# Fitting a minibinder to a Veillonellaceae methyltransferase domain

A surface that mixes aromatic rings, charged side chains and exposed backbone poses a chemical problem. Covering its nonpolar parts is generally favorable, but a polar group buried along the way needs a partner to replace the water it loses. The target here, a methyltransferase domain protein from Veillonellaceae, offers such a surface to an 84-residue helical minibinder. All structures and binding outcomes below are computational predictions, and none comes from an assay.

Target sequence: MKWRLLNQFGCPKGAWGRFIIRGMNIGHRRLWDWCLEQVRIDENCRLLDVGCGGGRMIRSLLDRYPSLRVDAVDVSAEAVAYSRKENRRYLGSRCRIEQSGAESLPYDDNSFDLVTTFESLYFWQDIRKGFAEIYRVLKDGGRLVIGLEAADPSDKTWSSRIEAMTIYAPQELRTHLLDCGFSSVRTEPAEPVKGGRLCVVARK

Starting binder: MKVSDFKDFDEAMTYLNLSQRAAQFQGNASKIKELIELAESAIEDALENGKFAKNSDLSNDEIIDILSYKAKELVFIYEAMKKR

Modelled complex:
Amino acid sequence: MKWRLLNQFGCPKGAWGRFIIRGMNIGHRRLWDWCLEQVRIDENCRLLDVGCGGGRMIRSLLDRYPSLRVDAVDVSAEAVAYSRKENRRYLGSRCRIEQSGAESLPYDDNSFDLVTTFESLYFWQDIRKGFAEIYRVLKDGGRLVIGLEAADPSDKTWSSRIEAMTIYAPQELRTHLLDCGFSSVRTEPAEPVKGGRLCVVARK
Amino acid sequence: MKVSDFKDFDEAMTYLNLSQRAAQFQGNASKIKELIELAESAIEDALENGKFAKNSDLSNDEIIDILSYKAKELVFIYEAMKKR
């Protein structure tokens, strides 16, 4: 019976309506939609998404912002393959997706206006090295946006269920970012909410 | 992990997403297979019992659509891992 149940459900018809229904009915938003309200995506923005997963955010942003250029990396070759499939109409024009970990980004210094990372840093081998690489590839005045559903290390709900997951406290993230040289670090909400999601915005 | 281990749909989807990411960082195809089976079990629950719809603004049909999309992604990942 493996996979046969899934073959009975074709392309999901209401799945994308979840975003619209949630936005219209309850105000709850996808993590990246909520976090990206904290910044402006200007004309001809060069964005890097670190840990892009299946590339759904990338597609959403490229569809919405006609002049946006997105580079993206993921450590998983399989995620890169899936993400390239999801974004094939933009590959070679406004989108490039490569296999890479956060700790050694395949880009020159001062390349991006905006770097995003969502739900990824729990699994990085060395968060300080990852932040240092992001700092390096950001332009002066560029911004890093981090989005996390888990930001309370005393809450063992996820770390007890998921192998090799490190949950960082907001102050811990702030300290690492300031040590890398970011000129400012703020969070939304400004006061951490127990069990709540977190957006961190750092400026080079 | 089983459907009964989750208080609501948001918790189940968070688990699926985080476990997928962890498994991809580790190259753990066996974990990806477990996640596909969990997603299928959650689809079966939505067809039979509707646990997650009871305290959600999502219908069972919407839950099935979301789980089906995630599960197809997981199958792609699993099959790509097995080819390596």
């Amino acid at each position: 019976m493996k996979w046969r149940l899934l073959n009975q459900f074709g392309c999901p018809k209401g799945a994308w309506g979840r975003f619209i229904i949630r936005g219209m009915n309850i105000g709850h938003r996808r993590l990246w939609d909520w976090c990206l309200e904290q910044v402006r995506i200007d004309e001809n923005c060069r964005l890097l998404d670190v840990g892009c997963g299946g590339g759904r955010m990338i597609r959403s942003l490229l569809d919405r912002y006609p002049s946006l250029r997105v580079d993206a990396v993921d450590v998983s070759a399989e995620a890169v393959a899936y993400s390239r499939k999801e974004n094939r109409r933009y590959l070679g024009s406004r989108c490039r997706i490569e296999q890479s970990g956060a700790e050694s980004l395949p880009y020159d210094d001062n390349s991006f206006d905006l770097v995003t990372t969502f739900e990824s840093l729990y699994f990085w081998q060395d968060i300080r090295k990852g932040f240092a690489e992001i700092y390096r590839v950001l332009k002066d005045g560029g911004r890093l946006v981090i989005g996390l559903e888990a930001a309370d290390p005393s809450d063992k709900t996820w770390s007890s269920r998921i192998e090799a997951m490190t949950i960082y406290a907001p102050q811990e993230l702030r300290t690492h970012l300031l040590d890398c040289g970011f000129s400012s670090v703020r969070t939304e909400p400004a006061e951490p909410v127990k069990g709540g999601r977190l957006c961190v915005v750092a400026r080079k | 992990m089983k459907v009964s281990d989750f208080k609501d749909f948001d918790e189940a989807m968070t688990y699926l997403n985080l476990s997928q990411r962890a498994a991809q960082f580790q190259g753990n195809a066996s974990k990806i297979k477990e996640l596909i089976e969990l997603a299928e079990s959650a689809i079966e629950d939505a067809l039979e019992n509707g646990k997650f719809a009871k305290n959600s603004d999502l219908s069972n049909d919407e839950i099935i659509d979301i789980l089906s999309y995630k599960a197809k992604e997981l199958v792609f990942i699993y099959e790509a891992m097995k080819k390596r």

In the starting model, the binder's helix 1 lies along target Phe123, Trp158 and Ile162 and reaches Asp74. Helices 2 and 4 meet target Trp3, Leu6 and Phe9, and helix 4 continues past Glu78 and Tyr82. Each round edits the baseline, the best design so far, and is compared with it.

## Round 1: I77R and E79A

Together, I77R and E79A are predicted to bind far worse. In helix 4, Ile77 rests against target Glu78, whereas arginine only grazes nearby residues and forms no salt bridge with it. Ala79 gives up the glutamate's faint contact with target Trp3, and binder Tyr69 loses its hydrogen bond to target Glu86. Poorer packing may be responsible, though neither edit is tested alone.

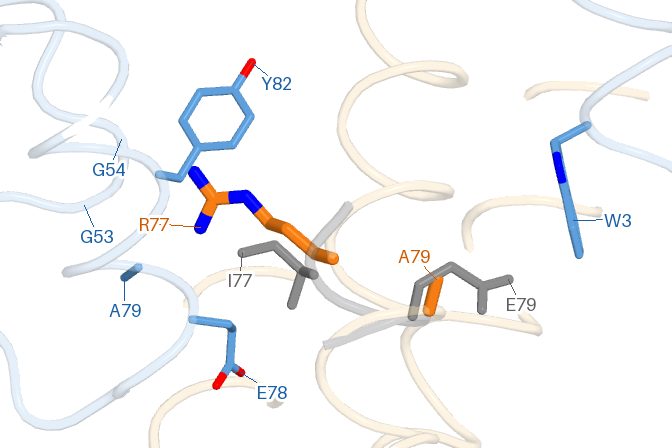
I77R and E79A near target Trp3, Glu78 and Tyr82, with old side chains gray, new ones orange and target residues blue. The close-ups each come from a single predicted structure, whose polar contacts are dashed; the text follows the consensus of the predictions, so the two can differ.

## Round 2: A22V and I43W

With A22V and I43W, computed binding goes down sharply. Val22 in helix 1 keeps alanine's contact with target Phe123 and adds Ile162. In helix 2, position 43 leaves target Phe9 for Leu5 and Gln8. The binder shifts, losing contacts with target Trp124 and Leu6, which suggests that one or both larger side chains do not fit the original arrangement.

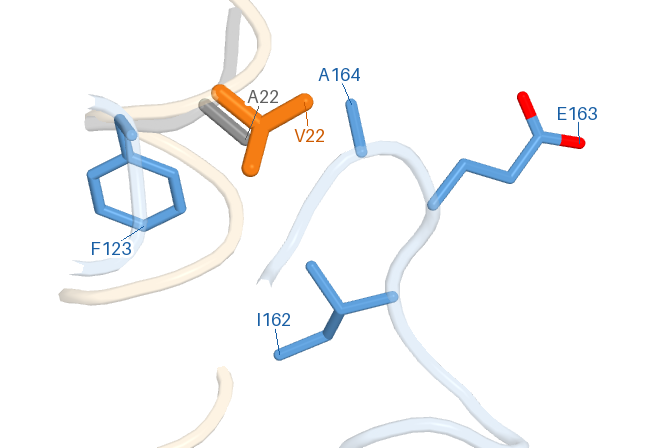
A22V beside target Phe123, Ile162 and Glu163.

## Round 3: A80E

A80E is predicted to be neutral, and the baseline stays. Both alanine and glutamate at this helix 4 position lie against target Glu78. The added negative charge has no evident cost, perhaps because the carboxylate can point into water.

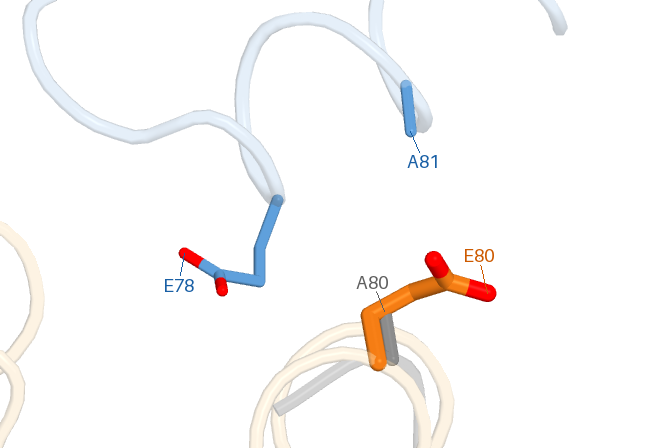
A80E with target Glu78 and Ala81.

## Round 4: D5G and Y69R

The pair D5G and Y69R is predicted to be tolerated, without displacing the baseline. Loop residue Asp5 only brushes target Arg161, while glycine makes a backbone hydrogen bond to it. In helix 4, Arg69 gives up tyrosine's hydrogen bond to target Glu86 and sits near the like charge of Arg56. The effects may offset each other, or all may be small.

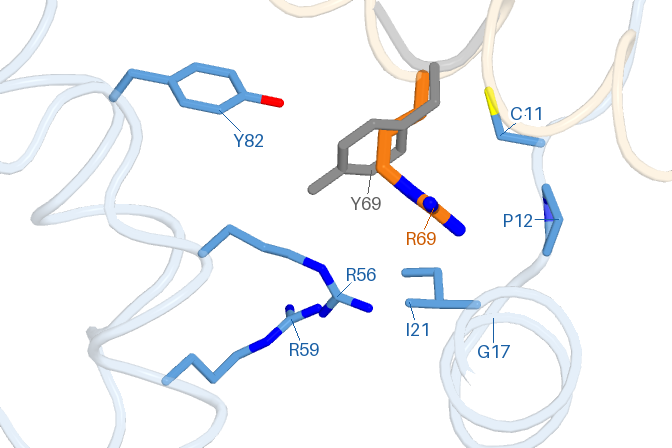
Y69R among target Arg56, Arg59 and Tyr82.

## Round 5: T14I

T14I is predicted to bind better and becomes the baseline. Thr14 in helix 1 touches target Trp158, and isoleucine keeps that contact while reaching Glu149. Both side chains are branched, but isoleucine replaces a hydroxyl with more hydrocarbon, which plausibly suits the indole ring. Elsewhere, binder Asp10 gains a hydrogen bond to target His28, and Arg21 gains one to the backbone of target Phe118.

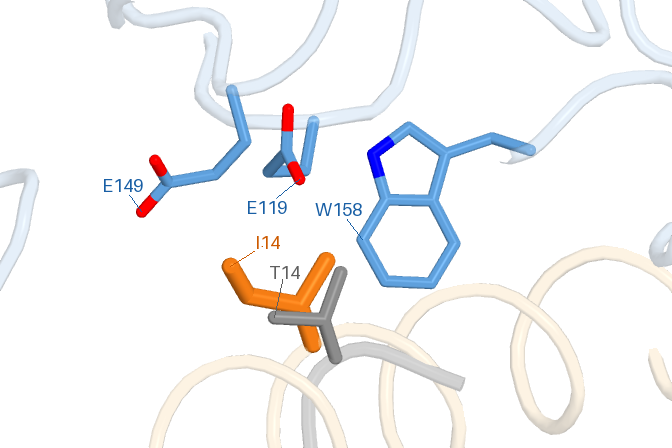
T14I with target Glu119, Glu149 and Trp158.

## Round 6: M1L and F76M

A large predicted loss follows M1L and F76M. Leu1 keeps methionine's contact with target Arg161. In helix 4, Phe76 covers target Ala81, Tyr82 and Lys85, but Met76 misses Ala81. Binder Arg21 also loses its hydrogen bonds to the backbone of target Gly51 and Phe118, and Ile77 leaves target Glu78. A flexible chain may fill this patch less well than a ring, although M1L could contribute.

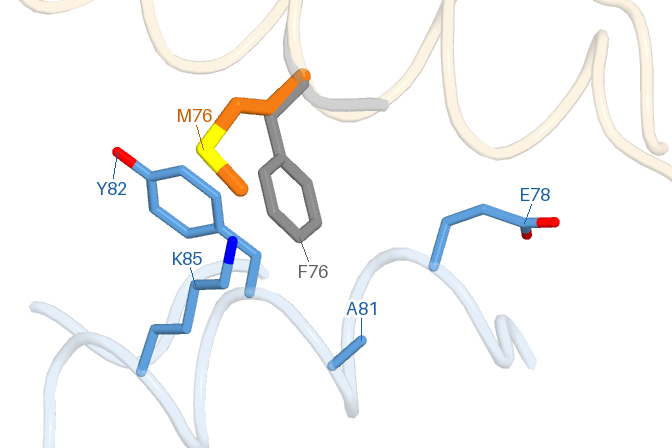
F76M against target Ala81, Tyr82 and Lys85.

## Round 7: F76W and E79T

F76W with E79T leaves computed binding about the same, so neither is kept. Trp76 holds phenylalanine's contacts with target Ala81, Tyr82 and Lys85, while Thr79 drops the weak touch on target Trp3. Read with round 6, this suggests that position 76 suits an aromatic ring and that the binder's Glu79 is dispensable.

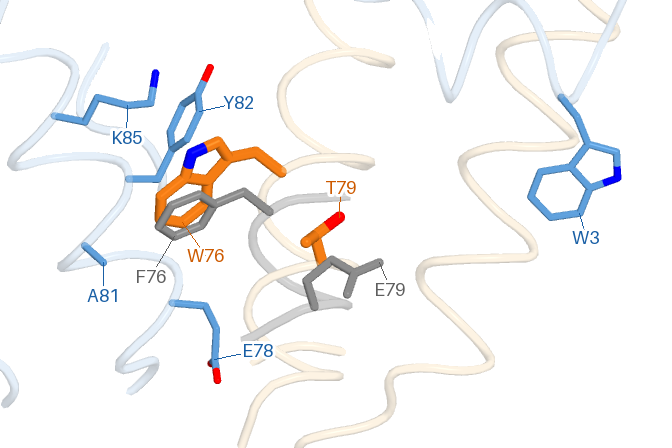
F76W and E79T with target Trp3, Ala81, Tyr82 and Lys85.

## Round 8: D5E and L18T

Combining D5E and L18T is predicted to be deleterious. Leu18 in helix 1 nestles among target Glu119, Tyr122, Trp158, Ile162 and Met165. Threonine hydrogen-bonds to Glu119 and touches Phe123 but no longer reaches Trp158. Glu5 loses the backbone hydrogen bond that Asp5 makes to target Arg161 in this baseline. A shorter, polar residue in a largely nonpolar pocket is the likelier cause, though the edits are not separated.

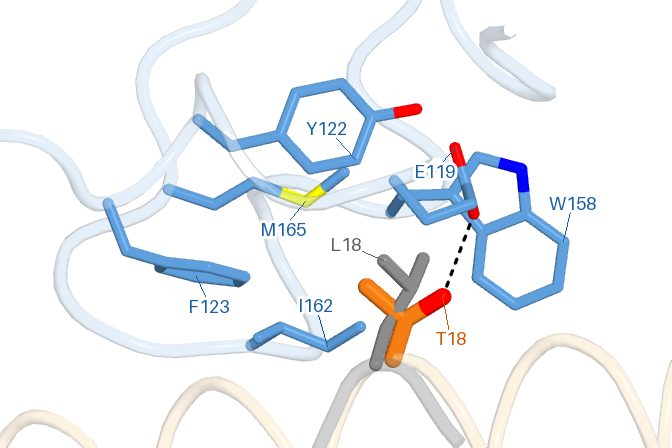
L18T surrounded by target Glu119, Tyr122, Trp158, Ile162 and Met165.

## Round 9: Q24P

Q24P is predicted to be tolerated but is not carried forward. Proline at this helix 1 position still touches target Ser76, without glutamine's hydrogen bond. Binder Arg21 also loses its salt bridge to target Asp74 and its hydrogen bond to Phe118. The contacts do not explain why these losses cost so little.

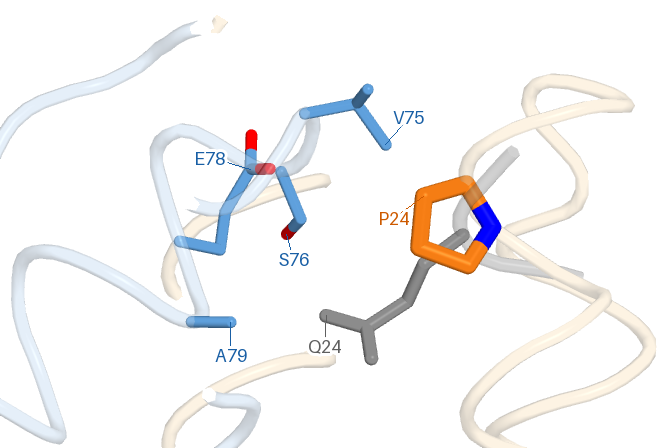
Q24P near target Val75 and Ser76.

## Round 10: D5Q

D5Q brings no predicted gain or loss, and Asp5 stays. Glutamine preserves the backbone hydrogen bond to target Arg161. Since glycine makes it too, this loop position appears not to need a negative charge.

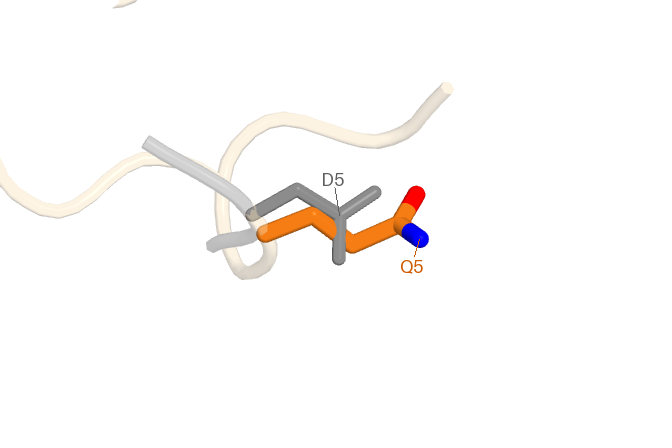
D5Q, with no target residue close enough to be drawn.

## Round 11: Q24V

Computed binding holds steady with Q24V, leaving the baseline in place. Like proline, valine touches target Ser76 without hydrogen-bonding to it, and binder Arg21 again loses its salt bridge to target Asp74. Neither polar interaction seems essential.

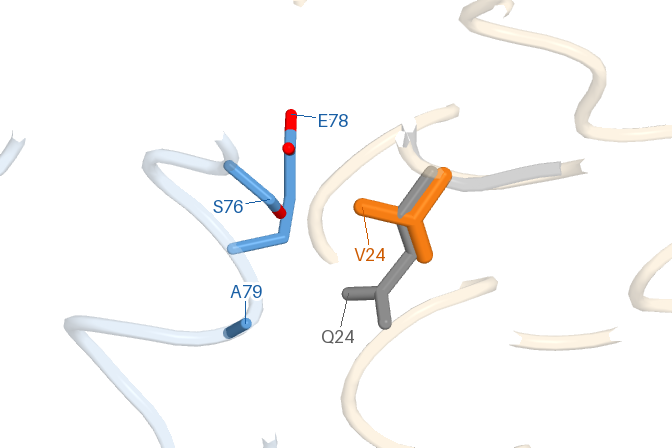
Q24V near target Ser76, Glu78 and Ala79.

## Round 12: E62D

E62D is predicted to be neutral and is set aside. Glu62 in helix 4 only skims target Ile26, and the shorter aspartate has no lasting contact. There is probably little to lose at this edge.

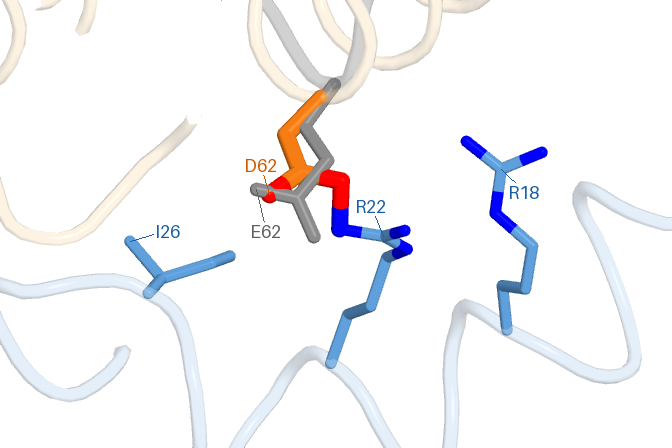
E62D with target Arg18, Arg22 and Ile26.

## Round 13: D10E and A71L

D10E plus A71L is predicted to bind about as well as the baseline, which stands. Glu10 in helix 1 stays against target His28 but loses aspartate's hydrogen bond. Leu71 in helix 4 adds target Leu5 to alanine's contact with Leu6. Binder Glu40 trades target Trp3 for a salt bridge with Arg4. The added contacts yield no net benefit.

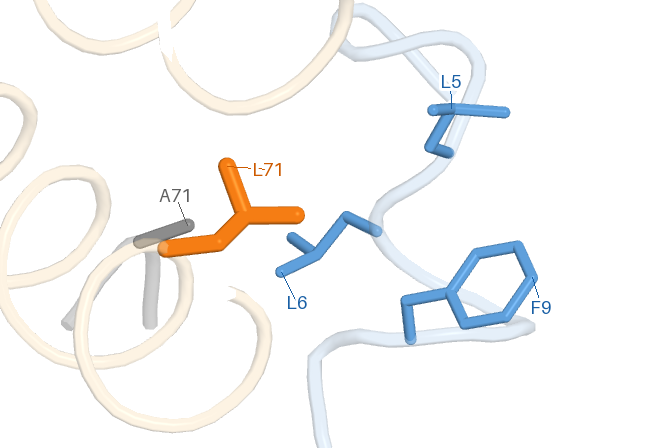
A71L facing target Leu5, Leu6 and Phe9.

## Round 14: R21L

R21L is predicted to be severely damaging. Arg21 in helix 1 hydrogen-bonds to the backbone of target Gly51 and Phe118, pairs with Asp74 and leans on Phe123. Leucine touches Phe123 and Glu119 but can make none of the polar bonds. Binder Ile14 and Gln24 also lose interactions. Because rounds 9 and 11 tolerate losing the salt bridge, the cost probably comes from removing arginine's reach and hydrogen-bond donors altogether.

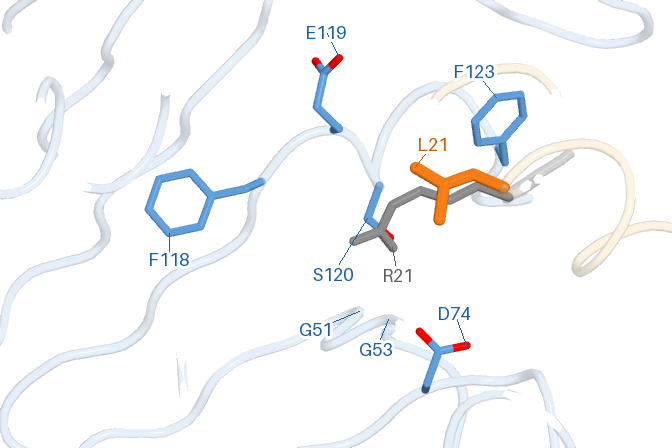
R21L among target Gly51, Asp74, Phe118, Glu119 and Phe123.

## Round 15: A22S and F25R

A22S and F25R together are predicted to be advantageous, and both enter the baseline. In helix 1, Ser22 keeps alanine's contact with target Phe123 and adds a hydrogen bond to the backbone of Glu163. Arg25 gives up phenylalanine's contact with target Trp124, stays against Val75 and Phe123, and hydrogen-bonds to the Phe123 backbone. Binder Arg21 also gains a bond to the backbone of target Glu119. Satisfying backbone groups while retaining most packing may explain the gain, which belongs to the pair.

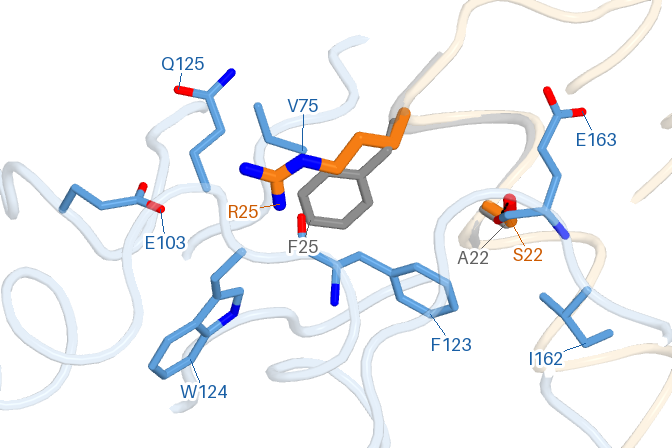
A22S and F25R with target Val75, Phe123, Trp124 and Glu163.

## Round 16: S19K and R21L

Computed binding goes down with S19K and R21L. In helix 1, Ser19 scarcely meets target Ile162, whereas lysine lies against it and hydrogen-bonds to the backbone of Arg161. Leu21 retains target Phe123 but forfeits arginine's bonds to Gly51, Asp74, Phe118 and Glu119. Round 14 points to R21L as the cause. The loss is smaller here, but the baseline also differs, so Lys19 cannot be credited.

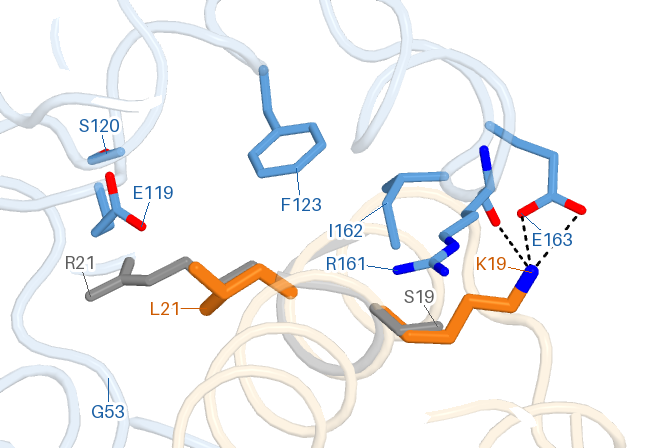
S19K and R21L with target Glu119, Phe123, Arg161 and Ile162.

## Round 17: S19A

S19A makes no appreciable difference to predicted binding and is not adopted. Alanine, like serine, makes only glancing contact with target Ile162, so the hydroxyl seems to contribute little.

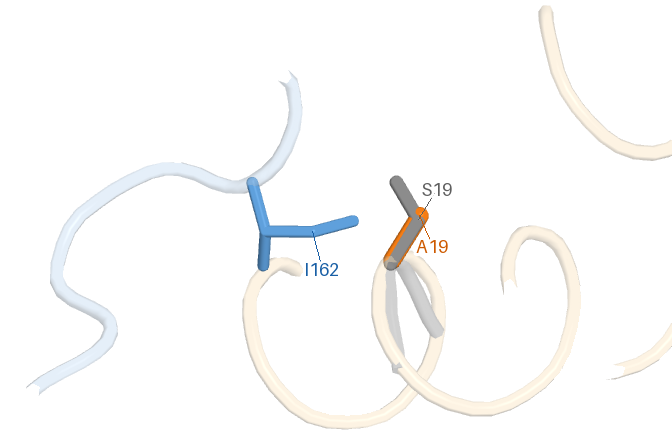
S19A beside target Ile162.

## Round 18: L47I and D57E

L47I and D57E are predicted to be neutral, and the baseline is unchanged. Neither position 47 in helix 2 nor position 57 in a loop has a persistent target contact before or after, which fits the absence of an effect.

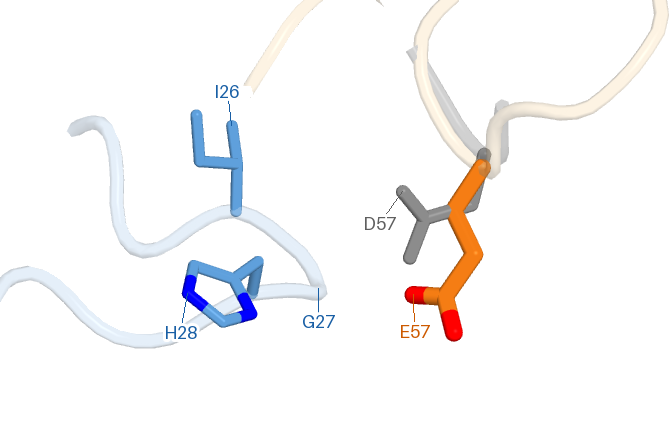
D57E with target Ile26, Gly27 and His28.

## The resulting design

The best design carries T14I, A22S and F25R, all in helix 1. It is predicted to bind better than the starting binder, with a confidently modelled interface.

Final binder: MKVSDFKDFDEAMIYLNLSQRSAQRQGNASKIKELIELAESAIEDALENGKFAKNSDLSNDEIIDILSYKAKELVFIYEAMKKR

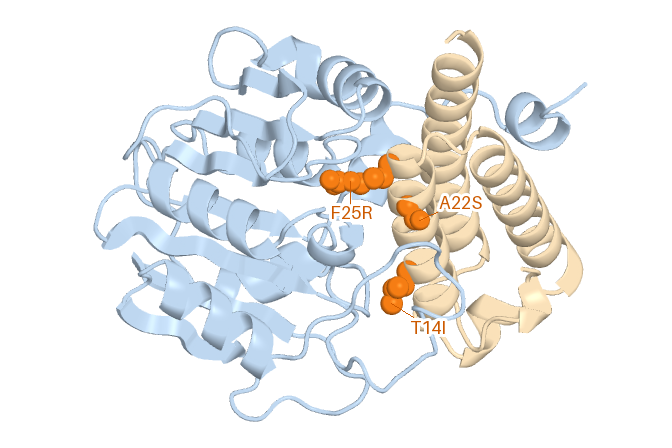
The final complex, with the target pale blue, the binder pale orange and side chains that differ from the start as orange spheres.

## What the predictions favor

The predictions favor a helix 1 that combines nonpolar packing with hydrogen bonds to the target's backbone. Binder position 14 prefers isoleucine to threonine against target Trp158, and position 18 appears to need a hydrophobic side chain such as leucine among target Tyr122, Trp158, Ile162 and Met165. Position 21 calls for arginine, reaching target Gly51, Asp74, Phe118 and Glu119. Small, polar Ser22 and long Arg25 are favored as a pair, bonding to the backbone of target Glu163 and Phe123.

On helix 4, the models support an aromatic residue at position 76 against target Ala81, Tyr82 and Lys85, and keeping Ile77 beside target Glu78. Binder positions 5, 19, 24, 62 and 80 accept some substitutions without predicted benefit.

The clearest thing to avoid is leucine in place of Arg21. Threonine at 18, valine at 22, tryptophan at 43, methionine at 76 and arginine at 77 are also suspect, although each is predicted to bind worse only alongside a second edit.